Redesigning a Nanobody Against a Bacterial DNA-Repair Methyltransferase

One lysine stands out on this patch of the target: a positive charge on a helix, which the starting binder holds with an aspartate. The target is methylated-DNA--protein-cysteine methyltransferase from the Terrabacteria group, a protein that repairs alkylated DNA. Every structure and every change in binding described here is predicted by computation, not measured.

Target sequence: MSIAYYDSPVGLLLIEERYGKIVRITNEDYRVHNDESNEVLDEAIKQLDEYFNGKRFEFDLPIEVNGTPYMLKVWNELLKIPYGETISYQELARRVGNEKGARSAGGACGKNNIIIVIPCHRVIGKNGKLTGYTGGLNIKAKLLDLEYKYISE

Starting nanobody: QVQLVESGGGLVQAGGSLRLSCAASGRSISTYNMAWFRQAPGKEREFVAAVNVHNLFLYADSVKGRFTISRDNAKNTVFLQMNSLKPEDTAVYYCAAADDYSFGPRESDYAYWGQGTQVTVSS

The predicted pose of the binder on its target:
């Protein structure tokens, strides 16, 4: 396993690689590990930098997750939400078969350990309200504002 | 309707490598989530690896670091690269596909199945 950090406009991001796949992208308060470098980590940082500079609208990174069958369905549907677009938690729940409703779909979003690349920030509450986000609501608002800014250019 | 045909199975010594192929026809795999399962003699079919249309990967714990699923949309083919093979990897290996709304480690997540290819790992 290898770890690198990226100083992003939304805070310090930890990026973890394992067996050639990205397994974690999380917002952190501090650097706790020494930075490492490999092809996978370097490419992830490059694509994140392009994203934050409005030069990338889609990620092309190998990502690996673990979760319940329900979480996997939710994360699969999150990856379909285009840059600069949002859907409601109710619509997300509908897309995954509505087995457990919007609250459960939101819970699965909160379990996402690969933020930004799995775009849980693109799911919002009814009437445009921000509700919950891994890493906090400030990051979610900043990511949505960034995507709105660059898709309008 | 997509049709799947596995190939590349065979006999290999423990510690060896083998690459399985799954040729798809009828439909492009570019819109399908793809997976490999395996079934050892006398056991239930078990999940091996999967990849969705957006490069989201899932691996069984028993194969992590040894097996790699990949897809080549231009060749309409899915691969399973198997390294550091063990006798307990001996099984019939099946390729499976799901429409892009279904993904996961369960047989019920996949609607289309190949006939399987035998892999035998000798000690």
């Amino acid at each position: 396993m290898s770890i690198a950090y990226y100083d992003s406009p939304v805070g310090l991001l930890l990026i973890e690689e394992r067996y050639g796949k990205i397994v974690r992208i999380t917002n952190e308060d501090y650097r706790v590990h020494n930075d490492e470098s490999n092809e996978v980590l370097d490419e992830a940082i490059k694509q994140l930098d392009e994203y934050f500079n409005g030069k990338r609208f889609e990620f092309d990174l190998p990502i690996e997750v673990n979760g319940t069958p329900y979480m996997l369905k939710v994360w699969n549907e999150l990856l379909k939400i285009p840059y600069g677009e949002t859907i409601s938690y109710q619509e997300l729940a509908r897309r995954v078969g509505n087995e457990k409703g919007a609250r459960s779909a939101g819970g699965a979003c909160g379990k996402n350990n690969i933020i930004i690349v799995i775009p849980c920030h693109r799911v919002i509450g009814k009437n445009g309200k921000l509700t919950g986000y891994t890493g906090g609501l400030n990051i979610k608002a900043k990511l949505l504002d960034l995507e709105y800014k660059y898709i309008s250019e | 309707q997509v049709q799947l045909v596995e190939s590349g199975g065979g006999l290999v010594q423990a510690g060896g490598s083998l690459r399985l192929s799954c040729a798809a026809s009828g439909r492009s795999i570019s819109t399908y989530n793809m997976a490999w399962f395996r079934q050892a003699p006398g056991k239930e079919r078990e999940f091996v690896a999967a990849v969705n249309v957006h490069n989201l990967f899932l691996y069984a714990d028993s194969v992590k670091g040894r097996f790699t699923i990949s897809r080549d949309n231009a060749k309409n083919t899915v691969f399973l690269q198997m390294n550091s093979l063990k006798p307990e990897d001996t099984a019939v290996y099946y390729c499976a596909a799901a429409d892009d709304y279904s993904f996961g480690p369960r047989e019920s997540d996949y609607a289309y199945w190949g006939q399987g290819t035998q892999v035998t790992v000798s000690s």

Residues are numbered sequentially along each chain. The lysine is the target's Lys80, and the binder's Asp100, in CDR3, forms the salt bridge with it. Beside it on the target lie Leu72, Asn76 and Leu79, then a strand with Ile63, Glu64 and Val65, and a loop with Asp60, Leu61 and Pro62. The binder covers these mostly with CDR2 and CDR3. Each step below changes the current lead, which at first is the starting nanobody.

1. Take Leu56Phe/Asp100Gly. Leu56, in CDR2, packs against the target's Ile63, Val65 and Leu79. Asp100 bridges to Lys80, and its backbone hydrogen-bonds to Asn76 and Lys80. What would you expect the pair to do to the strength of binding, if anything? Probably weaken it: the predicted loss is large, and the lead stays as it was. The model finds no placement it can trust, so there are no new contacts to read. Glycine has no side chain to pair with Lys80, which may contribute, but the two changes cannot be separated here.

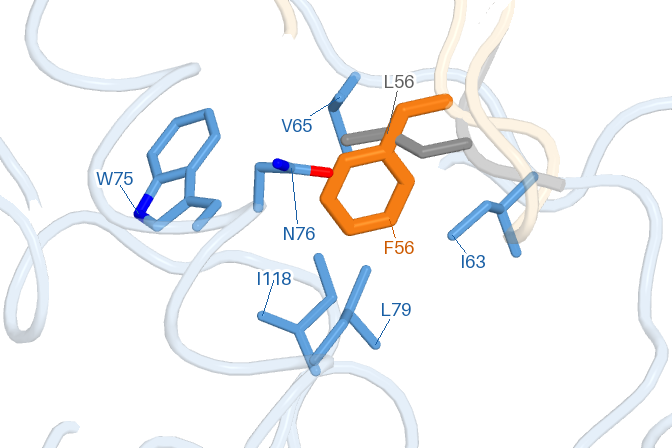
Close-up of Leu56Phe, with the old side chain gray, the new one orange and the target's residues, including Ile63, Val65 and Leu79, blue. Dashes in these pictures mark polar contacts in a single prediction; only those that persist from model to model count as bonds in the text.

2. Tyr101, in CDR3, makes only slight contact with the target's Asn76, Glu77 and Lys80. Does Tyr101Asn weaken binding? No, it is predicted to strengthen it, and Asn101 is carried forward. The new residue touches the same three neighbors just as lightly, while the framework's Lys64 loses its hydrogen bond to Asn66. The contacts do not explain the gain; perhaps a smaller side chain simply suits this polar spot better.

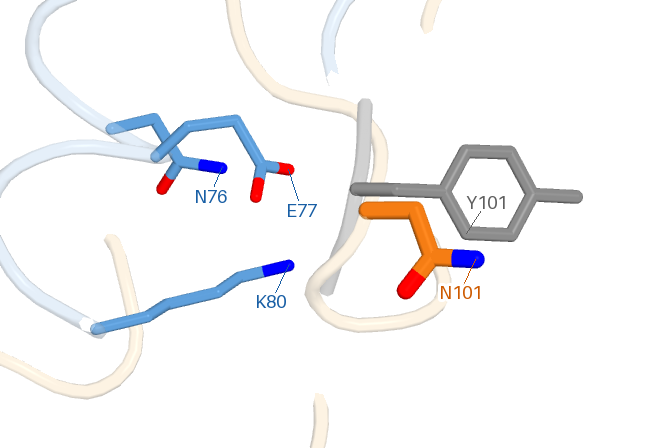
Close-up of Tyr101Asn beside the target's Asn76, Glu77 and Lys80.

3. Next comes Phe57Trp/Phe103His. Phe57, in CDR2, packs on the target's Lys21, Pro62, Ile63 and Glu64, and its backbone pairs with those of Ile63 and Val65. Phe103, in CDR3, packs on Asn76. Does the pair make this binder a better binder? No, a much worse one by prediction, and neither change is kept. No reliable pose emerges. Tryptophan is larger than phenylalanine and histidine more polar, so either could be at fault.

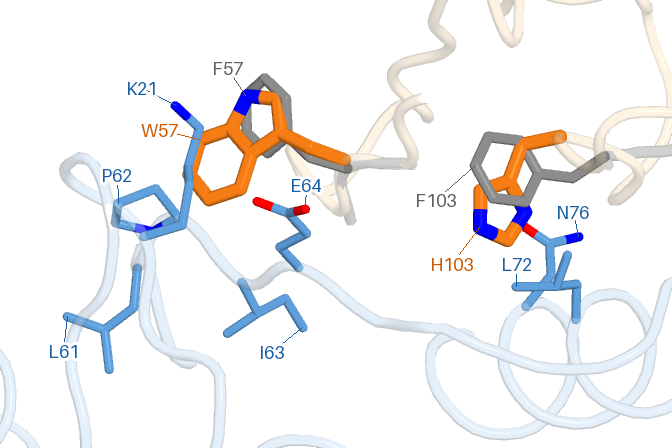
Close-up of Phe57Trp/Phe103His, laid onto the earlier design's pose, with target residues including Pro62, Ile63, Glu64 and Asn76.

4. Asn52 and Tyr59 both sit in CDR2: the first hydrogen-bonds to the target's Asn76, the second packs on Glu64. Label the Asn52Ser/Tyr59His variant as gain, loss or neutral with respect to binding. Neutral, the prediction says, so the lead is unchanged. Ser52 keeps the bond to Asn76, and His59 adds hydrogen bonds to Glu64 from both side chain and backbone. His54 also reaches Lys80 and Leu56 reaches Asn76, but Asp100 loses its backbone bond to Asn76. Gains and losses may roughly cancel.

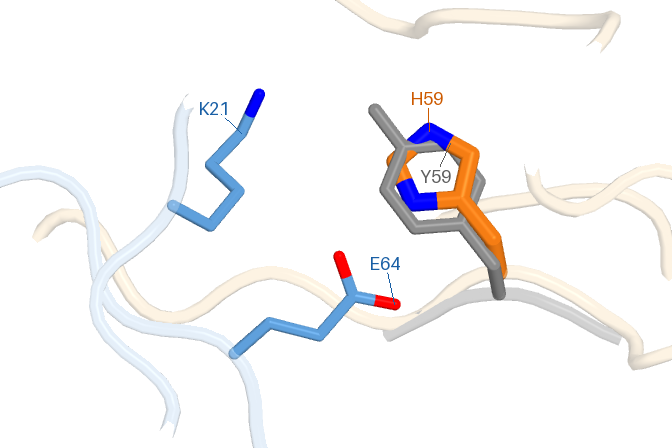
Close-up of Tyr59His near the target's Lys21 and Glu64.

5. His54, in CDR2, packs on the target's Leu79. Does His54Tyr enhance binding of the binder to the target? No, binding is predicted to be essentially unaltered, and His54 stays in the lead. Tyr54 still packs on Leu79 and now covers part of Lys80 too. The larger aromatic ring probably explains the wider reach, but the extra contact seems to bring little by itself.

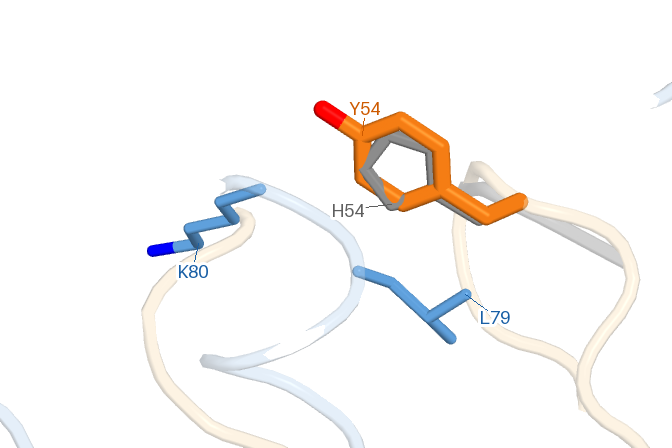
Close-up of His54Tyr with the target's Leu79 and Lys80.

6. Arg106, in CDR3, packs on the target's Pro69 but lies close to Lys73, another positive charge. Does Arg106Gln outperform the current lead at binding? No, the two are predicted to perform alike, and Arg106 remains. Gln106 still packs on Pro69 and removes the clash of like charges. That repulsion therefore probably costs little.

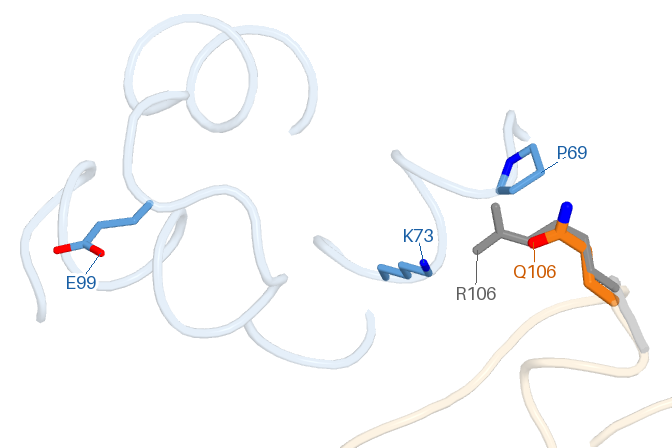
Close-up of Arg106Gln with the target's Pro69, Lys73 and Glu99.

7. Return to Leu56, packed among the target's Ile63, Val65 and Leu79. What would you expect Leu56Lys to do to the strength of binding, if anything? Probably weaken it, and by a large margin; the lead is kept. The variant has no dependable predicted pose. A likely reason is that a charged side chain is a poor match for three hydrophobic neighbors.

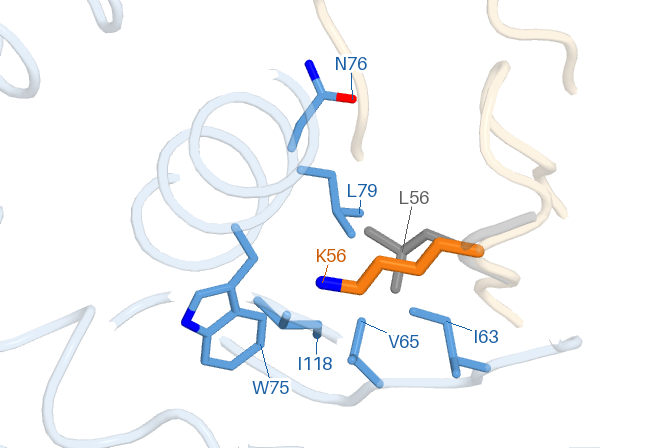
Close-up of Leu56Lys, laid onto the earlier design's pose, with target residues including Ile63, Val65 and Leu79.

8. Asp100 is now changed alone, with its salt bridge to the target's Lys80 and its backbone bonds to Asn76 and Lys80 at stake. Does Asp100Trp weaken binding? Yes, severely, according to the prediction, and Asp100 stays. Once more the modelled complex is too uncertain to read. Tryptophan is bulky and uncharged, so it cannot replace the salt bridge.

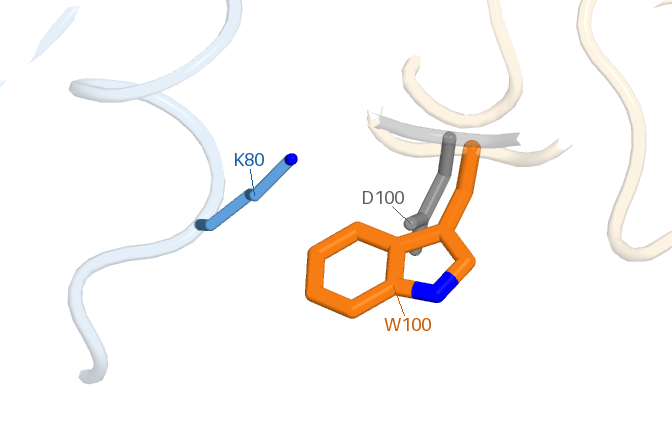
Close-up of Asp100Trp and the target's Lys80.

9. Phe57Lys/Ser102Leu pairs a CDR2 change with one in CDR3. Phe57 packs on the target's Lys21, Pro62, Ile63 and Glu64, while Ser102 only grazes Asn76. Does the pair make this binder a better binder? No, a far worse one by prediction, and it is dropped. The binder settles in a different pose, where Lys57 has no lasting contact and Leu102 packs on Ile45. Lysine lacks the aromatic ring that covered the strand, a plausible cause, though the pair leaves the blame shared.

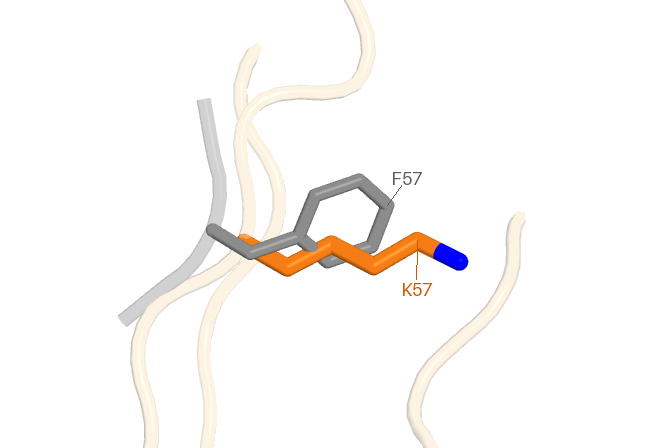
Close-up of Phe57Lys, with the old binder laid onto the new pose and no target residue near enough to be drawn.

10. His54Met/Asn101Asp alters the residue packed on the target's Leu79 and the one lightly touching Asn76, Glu77 and Lys80. Gain, loss or neutral with respect to binding? Loss, and a large one in the prediction, so the lead keeps His54 and Asn101. Yet Met54 still packs on Leu79, and Asp101 touches the same three residues. The contacts do not explain the drop, nor do they show which change causes it.

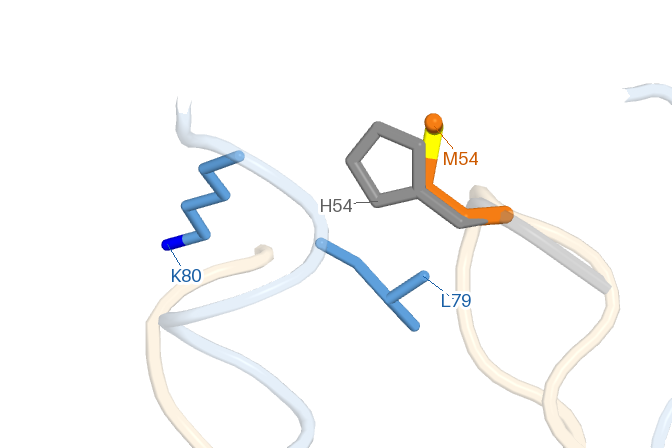
Close-up of His54Met with the target's Leu79 and Lys80.

11. Asn55, in CDR2, hydrogen-bonds to the target's Asp60, and its backbone pairs with that of Ile63. Does Asn55Arg enhance binding of the binder to the target? Yes, it is predicted to, and Arg55 joins Asn101 in the lead. The arginine forms a salt bridge with Asp60, hydrogen-bonds to that residue's backbone and packs on Leu61 and Pro62, while the backbone pairing with Ile63 survives. The likely reason is charge: a positive side chain now meets a negative one.

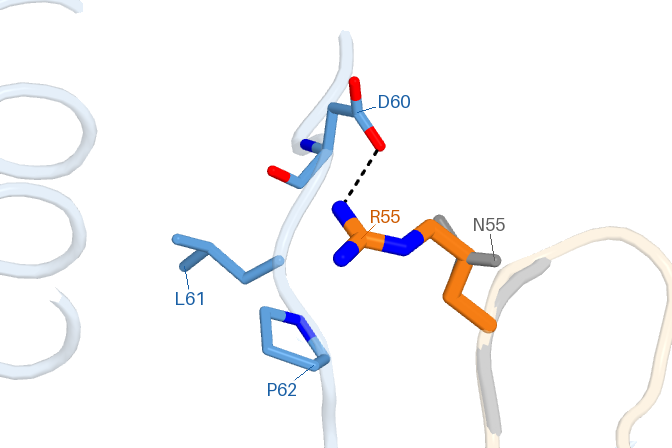
Close-up of Asn55Arg with the target's Asp60, Leu61 and Pro62.

12. With Arg55 in place next door, His54 still packs on the target's Leu79. Does His54Tyr outperform the current lead at binding now? No, they are again predicted to perform alike, and His54 is retained. Tyr54 packs on Leu79 and Lys80, as it did before Arg55 arrived. The added aromatic contact again appears to be tolerated, not decisive.

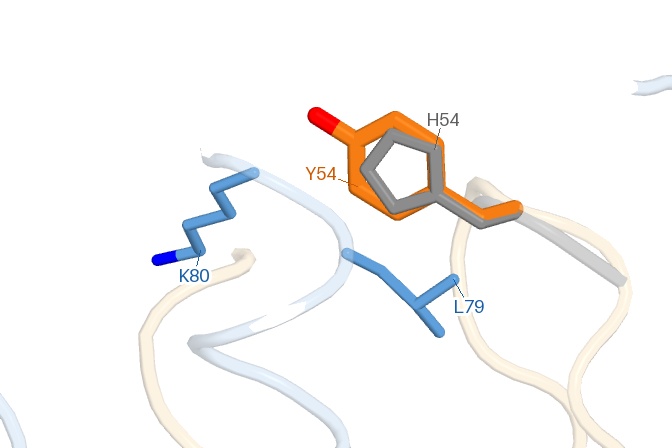
Close-up of His54Tyr in the lead carrying Arg55, with the target's Leu79 and Lys80.

13. The same histidine, on the same Leu79, can also be exchanged for an aliphatic residue. What would you expect His54Leu to do to the strength of binding, if anything? Probably weaken it, and greatly; the lead does not move. No convincing pose is predicted. Leucine should be able to pack against Leu79, so hydrophobicity alone is evidently not enough here, and the contacts offer no fuller explanation.

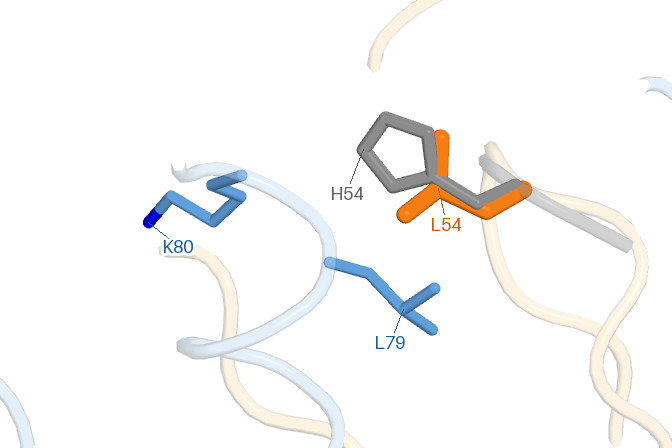
Close-up of His54Leu, laid onto the earlier design's pose, with the target's Leu79 and Lys80.

14. Leu56 faces the target's Ile63, Val65 and Leu79, and this time its replacement is polar but uncharged. Does Leu56Gln weaken binding? Yes, strongly, by prediction, and Leu56 stays. The binder's placement is again unresolved. Since glutamine carries no charge, polarity alone may be enough to spoil this hydrophobic contact.

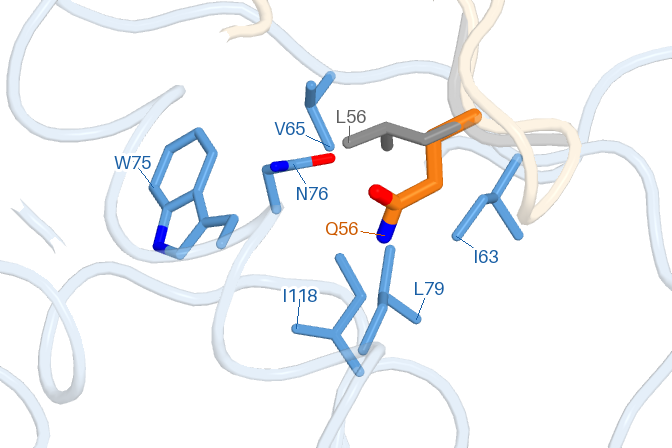
Close-up of Leu56Gln, laid onto the earlier design's pose, with target residues including Ile63, Val65 and Leu79.

15. Asn33, in CDR1, just brushes the target's Asn76. Does Asn33Pro make this binder a better binder? No, a plainly worse one in the prediction, and Asn33 is kept. Pro33 has no steady contact with the target. Asn101 gains a backbone hydrogen bond to Asn76, but Asp100 loses both its own backbone bond there and its salt bridge with Lys80. Losing that charge pair is the likelier cost.

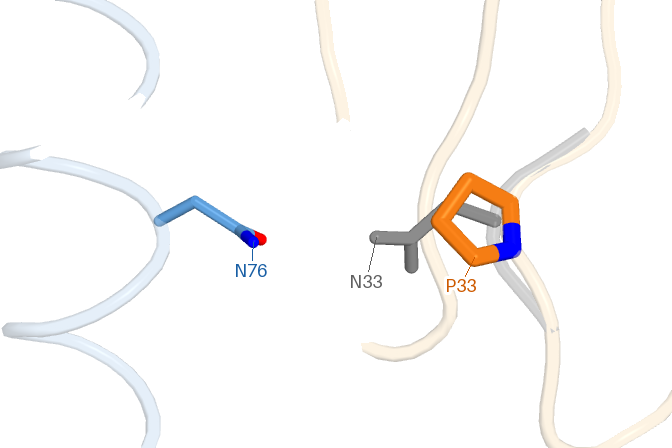
Close-up of Asn33Pro near the target's Asn76.

16. Phe103, in CDR3, packs on the target's Asn76. Label the Phe103Trp variant as gain, loss or neutral with respect to binding. Loss, predicted to be large, so Phe103 remains. Trp103 actually touches more: it packs on Val65, Leu72 and Asn76 and hydrogen-bonds to the backbone of Leu72, while Leu56 reaches Ile118. But Asp100 gives up its salt bridge with Lys80, perhaps because the larger ring disturbs the loop they share.

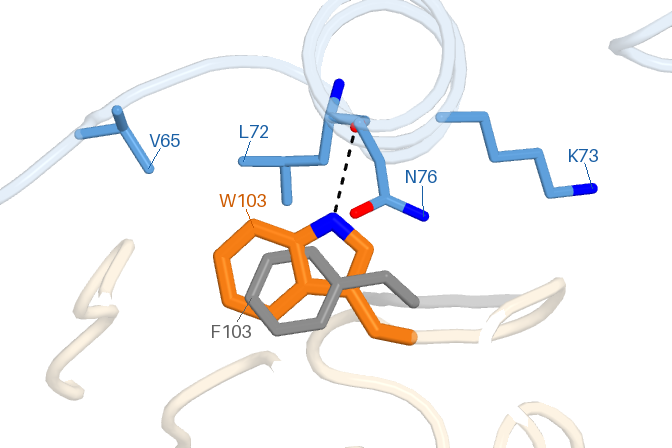
Close-up of Phe103Trp with the target's Val65, Leu72, Lys73 and Asn76.

17. His54Tyr/Leu58Val changes two CDR2 residues: His54, on the target's Leu79, and Leu58, which packs on Leu72. Does the pair enhance binding of the binder to the target? Yes, it is predicted to, and both changes enter the lead. Tyr54 packs on Leu79 and Lys80, and Val58 still packs on Leu72. Because His54Tyr alone is neutral in this same lead, the gain points to the smaller Val58, or to the two acting together; Leu58Val is not tried by itself.

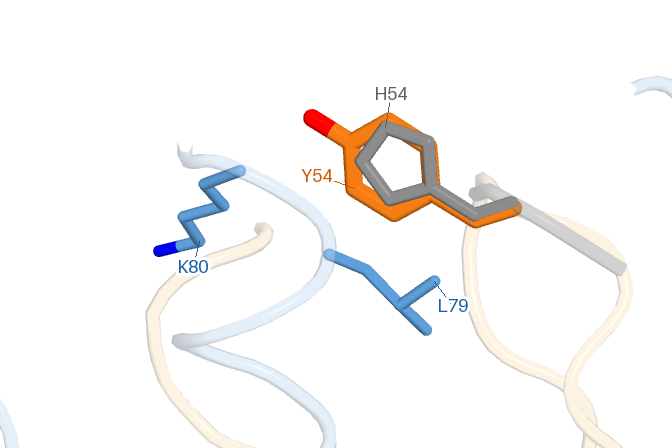
Close-up of His54Tyr from the His54Tyr/Leu58Val pair, with the target's Leu79 and Lys80.

This last lead is the best design overall, with Tyr101Asn, Asn55Arg, His54Tyr and Leu58Val together. It is predicted to bind far better than the starting nanobody, through an interface the model places with confidence.

Final design: QVQLVESGGGLVQAGGSLRLSCAASGRSISTYNMAWFRQAPGKEREFVAAVNVYRLFVYADSVKGRFTISRDNAKNTVFLQMNSLKPEDTAVYYCAAADDNSFGPRESDYAYWGQGTQVTVSS

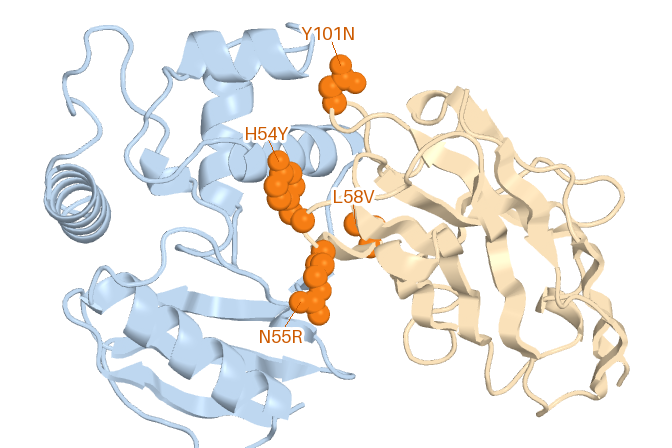
The whole final complex, with the target pale blue, the binder pale orange and the side chains that differ from the start shown as orange spheres.

What does this target want from a binder? The predictions favor a hydrophobic side chain at 56, facing Ile63, Val65 and Leu79: lysine and glutamine both fail there, and phenylalanine fails alongside a change at 100. They favor aspartate at 100 to pair with Lys80, and caution against changes elsewhere that break that bridge. Position 55 suits a positive side chain that can meet Asp60. Phenylalanine is the safest choice at 57 and 103: tryptophan fails alone at 103, while the losses at 57 all come in pairs. At 54, histidine and tyrosine serve equally well, whereas leucine fails, as does methionine in a pair. A small aliphatic residue looks promising at 58, and asparagine at 101, though the contacts do not say why. Positions 52, 59 and 106 tolerate the polar replacements tried, and proline at 33 is best avoided.